Engineer: The binder covers the loops around the active-site cysteines of thioredoxin from the Fusarium incarnatum-equiseti species complex.

The target sequence is: MTVIEIKDRAHYQDIINNNKVVIIDAWATWCGPCRFISPIFEQLSEREEFNKSGVVFAKVDVDQAEDVSQELGIRAMPTFISFYDGELQDKLQGADPNGLEKLVQEVTSKV

The starting minibinder is: ENYDELLDEIELDTENGRYIIEIYKKRIHLYLAKAGSDDYIEFDIWFRPDVTDDDIKEIADWAIEQAKKL

Predicted starting complex, target first:
């Protein structure tokens, strides 16, 4: 598994501050659409063009890491957020596979 | 209760297809039917239980803007 599970705010801060690119899947167990798209997120993390040194794919359960959810302002599920050099680049709301691939392609092209 | 109540529906007719955005109390459903094809795309945005009416409006506005770009 190449997708890191974010445990809390300290872990989240460590990840975004120590990796050039981070893409986060914000999900919840009650979110049916999240279960549909999570395998797609994992498949994207395994593709050679995206599985690069300095690129991290991560996920966060918004109910178990409420401090992270609050800091990121998560209001809808799933939400995918990309970071470059510790700075938020883009946000995608909803279980849109095409939009997710585009978000991943755009941010990973920066490394 | 987590039942769906349709609050609004927005239709966008474009050169590339017809897009329908259904706004419910608990979610947004997007339906994107590509012009000249049998293909279409559907996906959902589910709201957190604690969202406000302002949150829903913001999410819906974002969804409308994304549909216009397709």
């Amino acid at each position: 598994m190449t997708v890191i599970e974010i445990k809390d705010r300290a872990h989240y801060q460590d990840i975004i501050n120590n990796n050039k690119v981070v893409i986060i899947d914000a999900w919840a167990t009650w979110c049916g659409p999240c279960r549909f798209i999570s395998p797609i997120f994992e498949q994207l993390s395994e593709r050679e063009e995206f599985n690069k040194s300095g690129v991290v794919f991560a996920k966060v359960d918004v109910d178990q890491a409420e401090d992270v959810s609050q800091e990121l302002g998560i209001r809808a599920m799933p939400t995918f957020i990309s970071f470059y050099d510790g700075e938020l680049q883009d946000k995608l709301q909803g279980a849109d596979p095409n939009g997710l691939e585009k978000l991943v392609q755009e941010v990973t092209s920066k490394v | 209760e987590n039942y769906d109540e349709l609050l609004d529906e927005i239709e966008l007719d474009t050169e590339n297809g017809r897009y329908i955005i259904e706004i419910y109390k608990k979610r947004i459903h997007l339906y994107l039917a590509k012009a000249g094809s049998d293909d279409y795309i559907e996906f959902d945005i589910w709201f957190r239980p604690d969202v406000t009416d302002d949150d829903i409006k913001e999410i819906a506005d974002w969804a409308i803007e994304q549909a216009k770009k397709l």

How do they meet?

Analyst: Every structure and outcome here comes from computation, not measurement. The binder's fourth strand lies along the target, with Asp44 and Trp46 making backbone hydrogen bonds to target Ala95 and Met77. Arg48, in the following loop, does the same with target Arg75, which also forms a salt bridge with binder Asp55. This is our initial reference, the best design so far, on which the next is built.

Engineer: What happens with Arg18 to Lys and Ile45 to Val?

Analyst: The pair is predicted to be very harmful. Binder Arg18 has no stable contact, while Ile45 rests against target Gln93 and Gly94. The shorter valine may weaken that packing, but the mutant cannot be placed reliably.

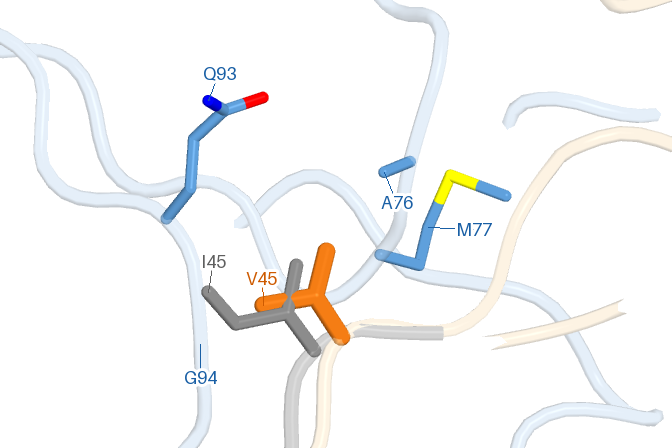
Ile45 to Val near target Met77, Gln93 and Gly94, with the old side chain gray, the new one orange and target residues blue. These views use one predicted model apiece and draw its polar contacts as dashes; the text counts only contacts that most of the models share.

Engineer: And Ile41 to Ala, Asp44 to Trp and Ile59 to Tyr?

Analyst: That design comes out far behind in the prediction, with no dependable pose. Both isoleucines only graze the target, whereas Asp44 sits against target Pro33. A bulky indole there might obstruct the strand.

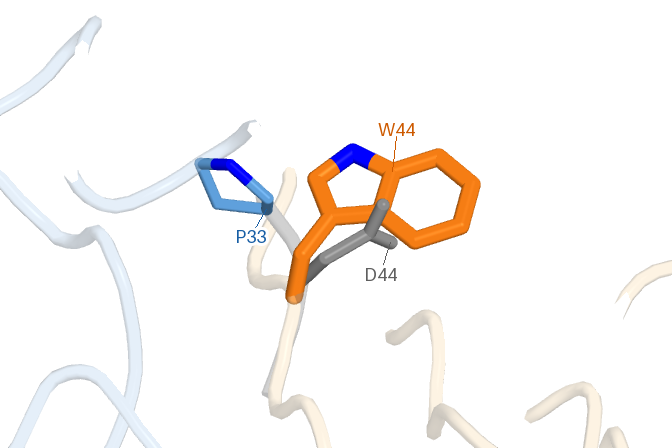
Asp44 to Trp beside target Pro33.

Engineer: What about Phe43 to Tyr with Arg48 to Glu?

Analyst: They are predicted to destabilize the complex greatly. Binder Phe43 covers target Gly94, Ala95 and Asp96, and Arg48 hydrogen-bonds to target Ser69 and lies along Arg75 and Met77. The added hydroxyl or the reversed charge could be responsible, but the new contacts are uncertain.

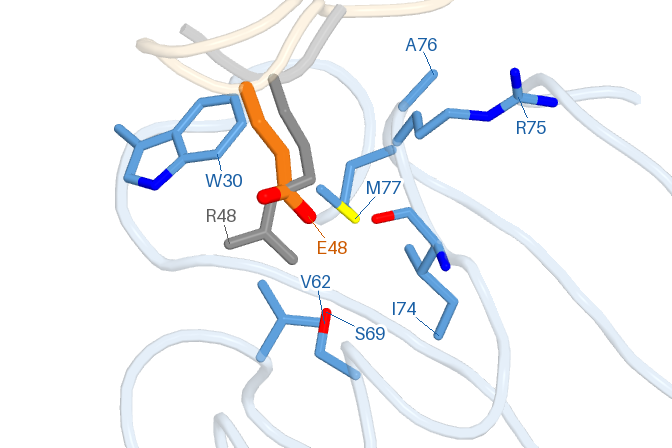
Arg48 to Glu among target Ser69, Arg75 and Met77.

Engineer: How about Asp44 to Ala and Asp50 to Leu?

Analyst: This design comes out ahead in the prediction and becomes the reference. In the loop, Asp50 hardly reaches target Arg75, but Leu50 packs against it and adds a hydrogen bond through its backbone. Leucine plausibly suits arginine's hydrocarbon stem. Ala44 only brushes the target, and neither mutation can be credited alone.

The binder also shifts. Phe43 takes over the backbone bond to target Ala95, and Ile45 leaves target Gln93 and Gly94 for Trp30 and Pro33, pairing with the Met77 backbone. Binder Trp46 loses target Trp30, while binder Arg27 gains it and Glu42 meets target Pro33.

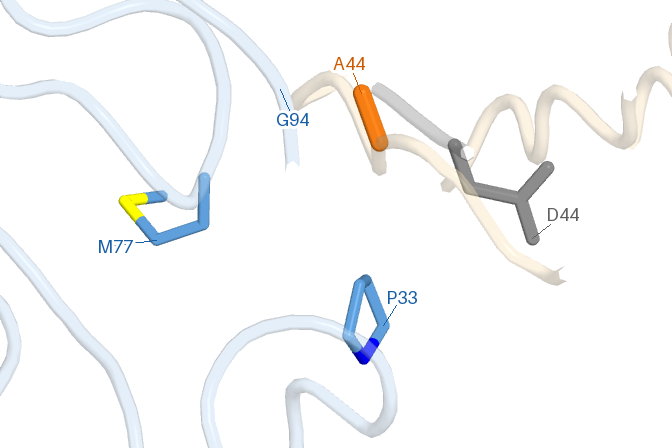
Asp44 to Ala near target Pro33, Met77 and Gly94.

Engineer: From there, what do Arg27 to Phe, Ala44 to Phe and Phe47 to Leu do?

Analyst: They are predicted to be very harmful, and no trustworthy pose emerges. In the reference, Arg27 and Phe47 both touch target Trp30, and Phe47 also meets target Arg75 and Met77. Leucine may cover that patch poorly, or a ring at 44 may crowd the strand.

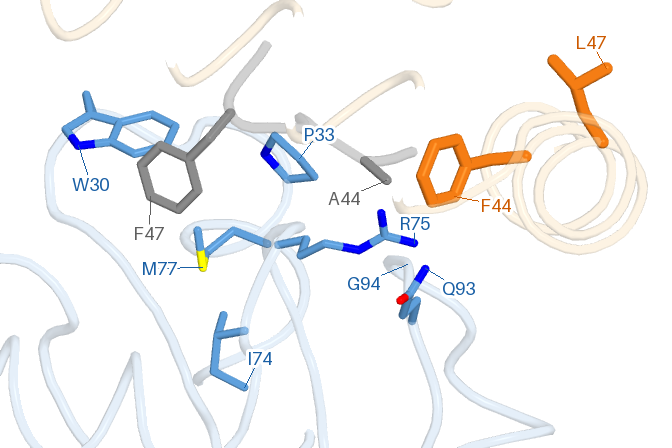
Phe47 to Leu and Ala44 to Phe, laid onto the reference pose, with target Trp30, Pro33, Arg75 and Met77.

Engineer: Suppose we change Glu42 to Leu, Phe43 to Leu and Ala44 to Leu.

Analyst: The prediction puts that far behind, without a clear placement. This stretch touches target Pro33 and Gly94 through Asp96, so its shape probably matters more than general hydrophobicity.

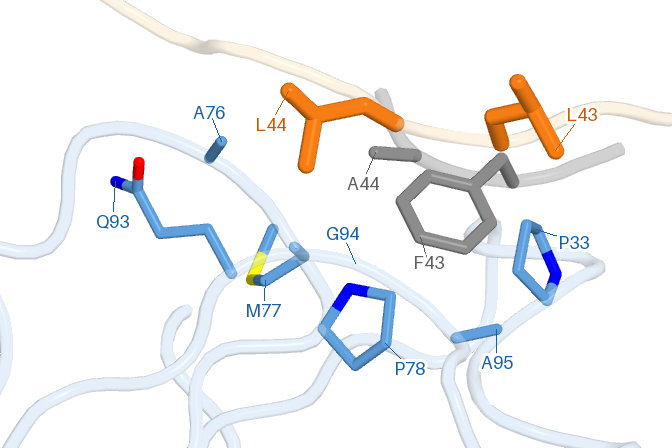
Phe43 to Leu and Ala44 to Leu near target Pro33, Gly94 and Ala95.

Engineer: What of Tyr24 to His, Ile45 to Val and Ile56 to Leu?

Analyst: Together they are predicted to stabilize the complex, and all three carry forward. Binder positions 24 and 56 have no lasting contact before or after. Val45 keeps the packing against target Trp30 and Pro33 and the backbone bond to Met77. Valine favors strands and may fit here, where its neighbors differ from those in the starting pose. Still, the contacts don't explain the gain: target Arg75 loses its backbone bond with Phe47 and its packing with Leu50.

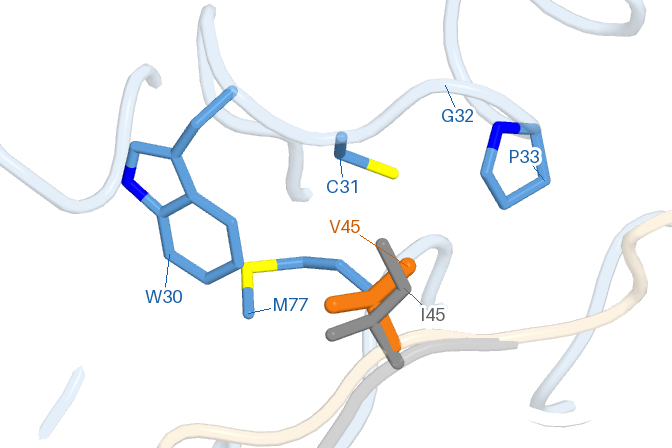
Ile45 to Val beside target Trp30, Pro33 and Met77.

Engineer: And Glu1 to Ala with Asn2 to Asp?

Analyst: They are predicted to be harmless but bring no gain, so the reference stays. Neither terminal position engages the target in either version.

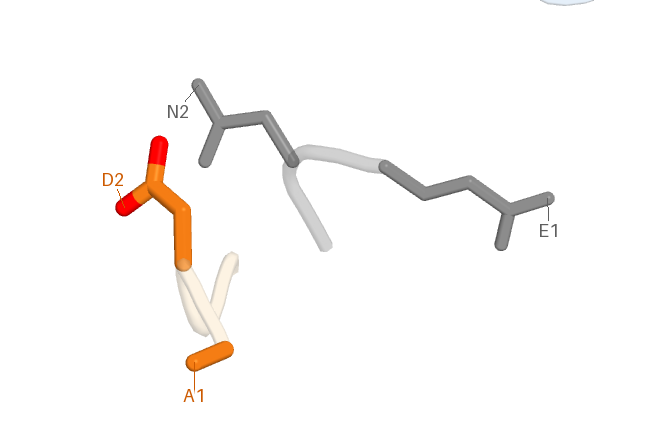
Glu1 to Ala and Asn2 to Asp, with the old binder laid onto the new pose and no target residue close enough to draw.

Engineer: What comes of Glu1 to Met, Arg27 to Glu and Phe43 to Leu?

Analyst: Strong destabilization is predicted, with the pose unresolved. Glutamate may suit the ring of target Trp30 less than arginine does, and leucine lacks the flat face that Phe43 lays on target Gly94 through Asp96.

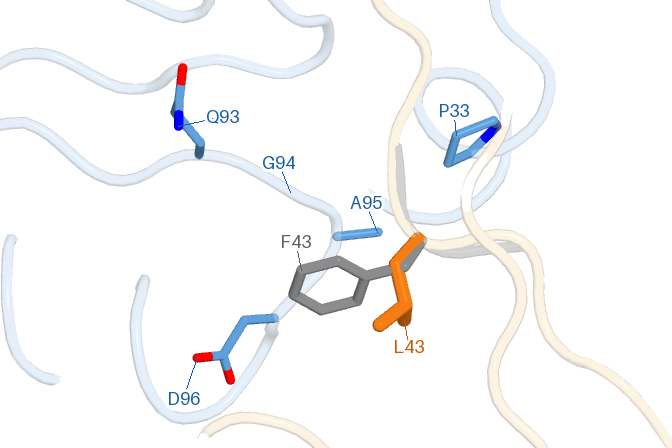
Phe43 to Leu near target Gly94, Ala95 and Asp96.

Engineer: How do Ala44 to Tyr, Val45 to Phe and Val51 to Lys fare?

Analyst: They fall far behind in the prediction, and their contacts cannot be trusted. Two new rings could push the strand off target Pro33 and Met77, and Lys51 would put positive charge near target Arg75.

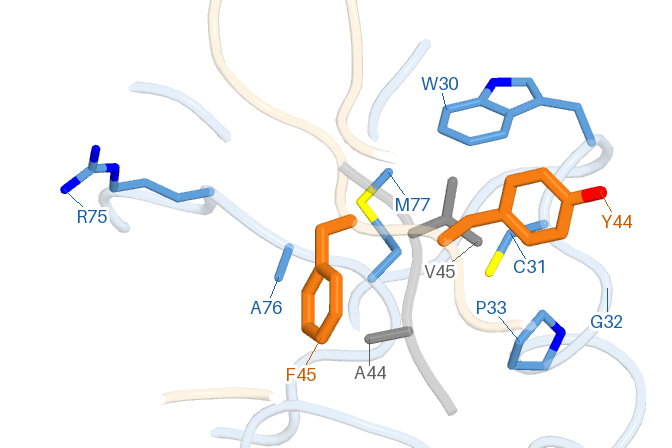
Ala44 to Tyr and Val45 to Phe with target Trp30, Pro33 and Met77.

Engineer: What about Asn2 to Asp and Phe43 to Met?

Analyst: This pair is predicted to be very harmful. Met43 keeps target Gly94 and Ala95, including the backbone bond, but loses Asp96. Binder Asp2 makes no stable contact and appears in the harmless terminal pair, so losing the aromatic ring is the likely cause.

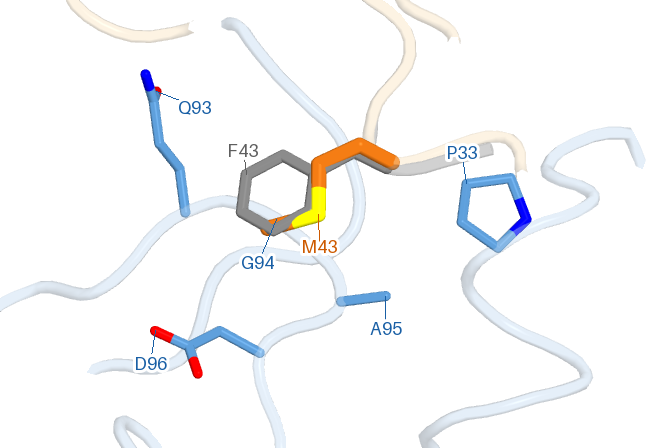
Phe43 to Met beside target Gly94, Ala95 and Asp96.

Engineer: And Arg27 to Pro, Val51 to Thr and Asp55 to Tyr?

Analyst: They are predicted to destabilize the complex severely, leaving no reliable pose. Proline may distort the third strand where Arg27 meets target Trp30, and tyrosine cannot reproduce the Asp55 salt bridge to target Arg75, which Val51 only skims.

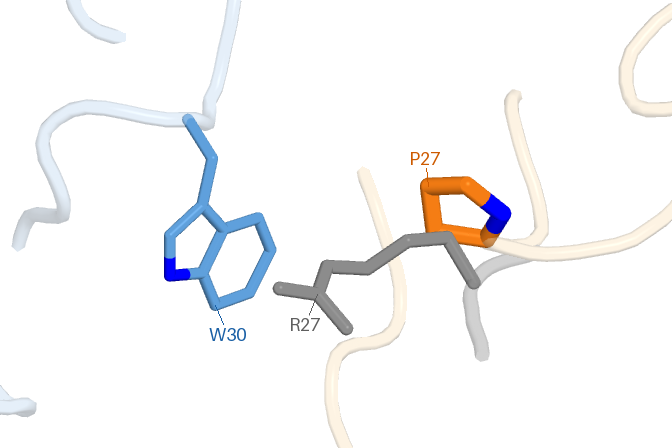
Arg27 to Pro beside target Trp30.

Engineer: What happens with Glu42 to Arg and Val45 to Ile?

Analyst: That design ends far behind in the prediction. Both reference residues touch target Pro33, and the new arrangement is uncertain. An earlier reference accommodates Ile45, which casts suspicion on Arg42, though the effects aren't separated.

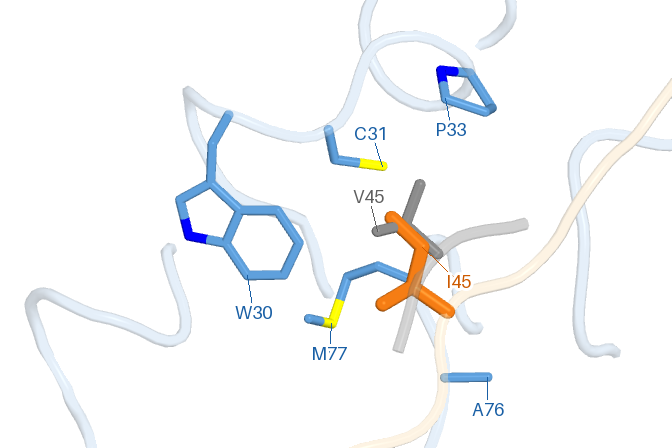
Val45 to Ile near target Trp30, Pro33 and Met77.

Engineer: How about Phe43 to Leu with Asp55 to Tyr?

Analyst: The combination is predicted to be very harmful. Leu43 loses target Asp96, as methionine does. Tyr55 trades the salt bridge with target Arg75 for packing, and Leu50 loses its hydrogen bond to that arginine. A new salt bridge from binder Lys69 to target Asp96 apparently cannot compensate.

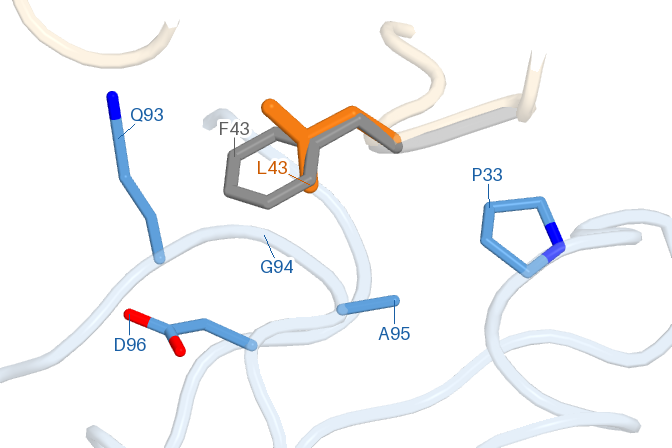
Phe43 to Leu with target Gly94, Ala95 and Asp96.

Engineer: Suppose the mutations are Val45 to Met and Trp46 to Val.

Analyst: The prediction has them far behind. Met45 keeps valine's contacts and adds target Cys31, while Phe47 gains target Ile74 and a backbone bond to Arg75. However, Val46 scarcely reaches target Arg75 and Ala76, where tryptophan packs. Losing that broad ring may outweigh the additions.

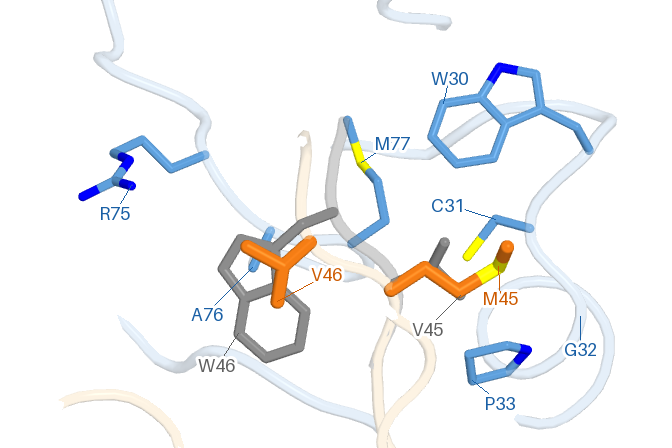
Val45 to Met and Trp46 to Val near target Trp30, Cys31, Arg75 and Ala76.

Engineer: What do Glu1 to Asn, Val45 to Leu and Asp55 to Asn do?

Analyst: They are predicted to destabilize the complex greatly. The binder shifts, and Leu45 makes only glancing contacts, without the backbone bond to target Met77. Neutral Asn55 loses target Arg75, Leu50 loses its hydrogen bond there, and Trp62 leaves target Gln93. Position 1 remains uninvolved, so leucine's different branching or the missing charge could be the cause.

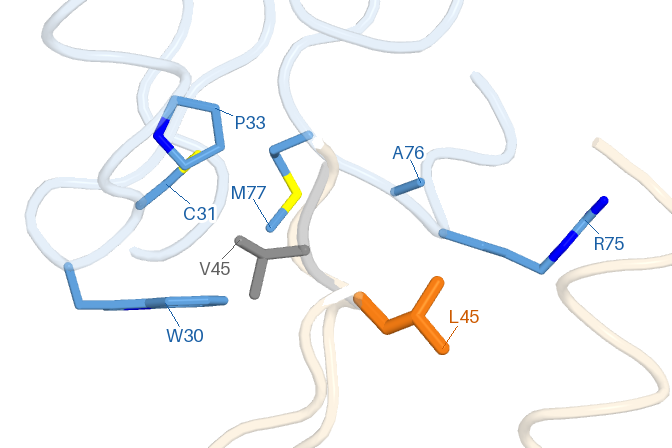
Val45 to Leu among target Trp30, Arg75, Ala76 and Met77.

Engineer: And Pro49 to Asp with Thr52 to Ser?

Analyst: These are predicted to be helpful, and both join the reference. Neither loop position holds a target contact before or after. Yet Phe47 regains its backbone bond to target Arg75, Leu50 packs against that arginine again, and Lys69 forms a salt bridge with target Asp96. The altered loop may let its neighbors settle better.

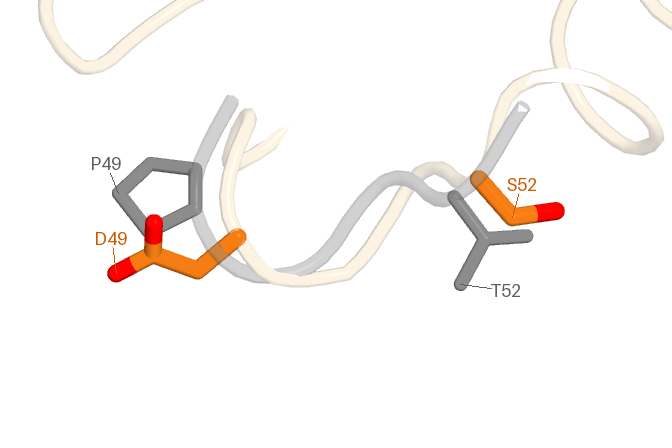
Pro49 to Asp and Thr52 to Ser, with no target residue near enough to draw.

Engineer: Which design is best overall?

Analyst: That one, which comes out far ahead of the start in the prediction and has a confidently modelled interface. It carries His24, Ala44, Val45, Asp49, Leu50, Ser52 and Leu56.

Its sequence is: ENYDELLDEIELDTENGRYIIEIHKKRIHLYLAKAGSDDYIEFAVWFRDLVSDDDLKEIADWAIEQAKKL

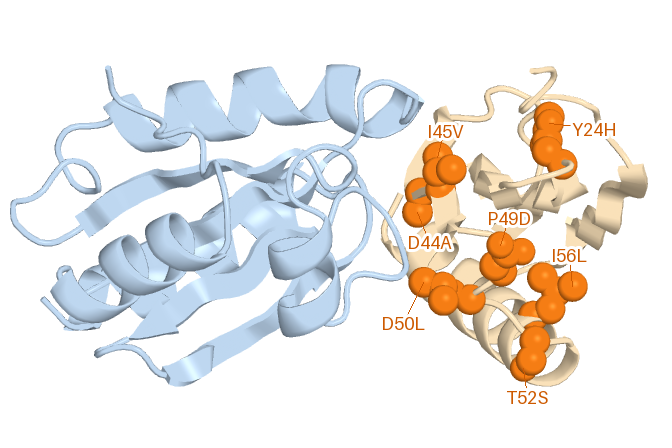
The final complex, with the target pale blue, the binder pale orange and side chains that differ from the start as orange spheres.

Engineer: So what does this target want from a binder?

Analyst: The predictions favor a strand whose positions 43, 45 and 47 pair with the backbone of target Ala95, Met77 and Arg75. They favor phenylalanine at 43, compact valine at 45 against target Trp30 and Pro33, and aromatic Trp46 and Phe47. Around target Arg75, they favor hydrophobic Leu50 and negatively charged Asp55. Binder Arg27, Glu42, Trp62 and Lys69 complete the rim.

They disfavor replacing Phe43, adding bulk at 44, enlarging Val45, shrinking the aromatics or removing the charge at 55. The evidence is cleanest for Phe43, since the other preferences rest on combined mutations whose effects cannot be told apart.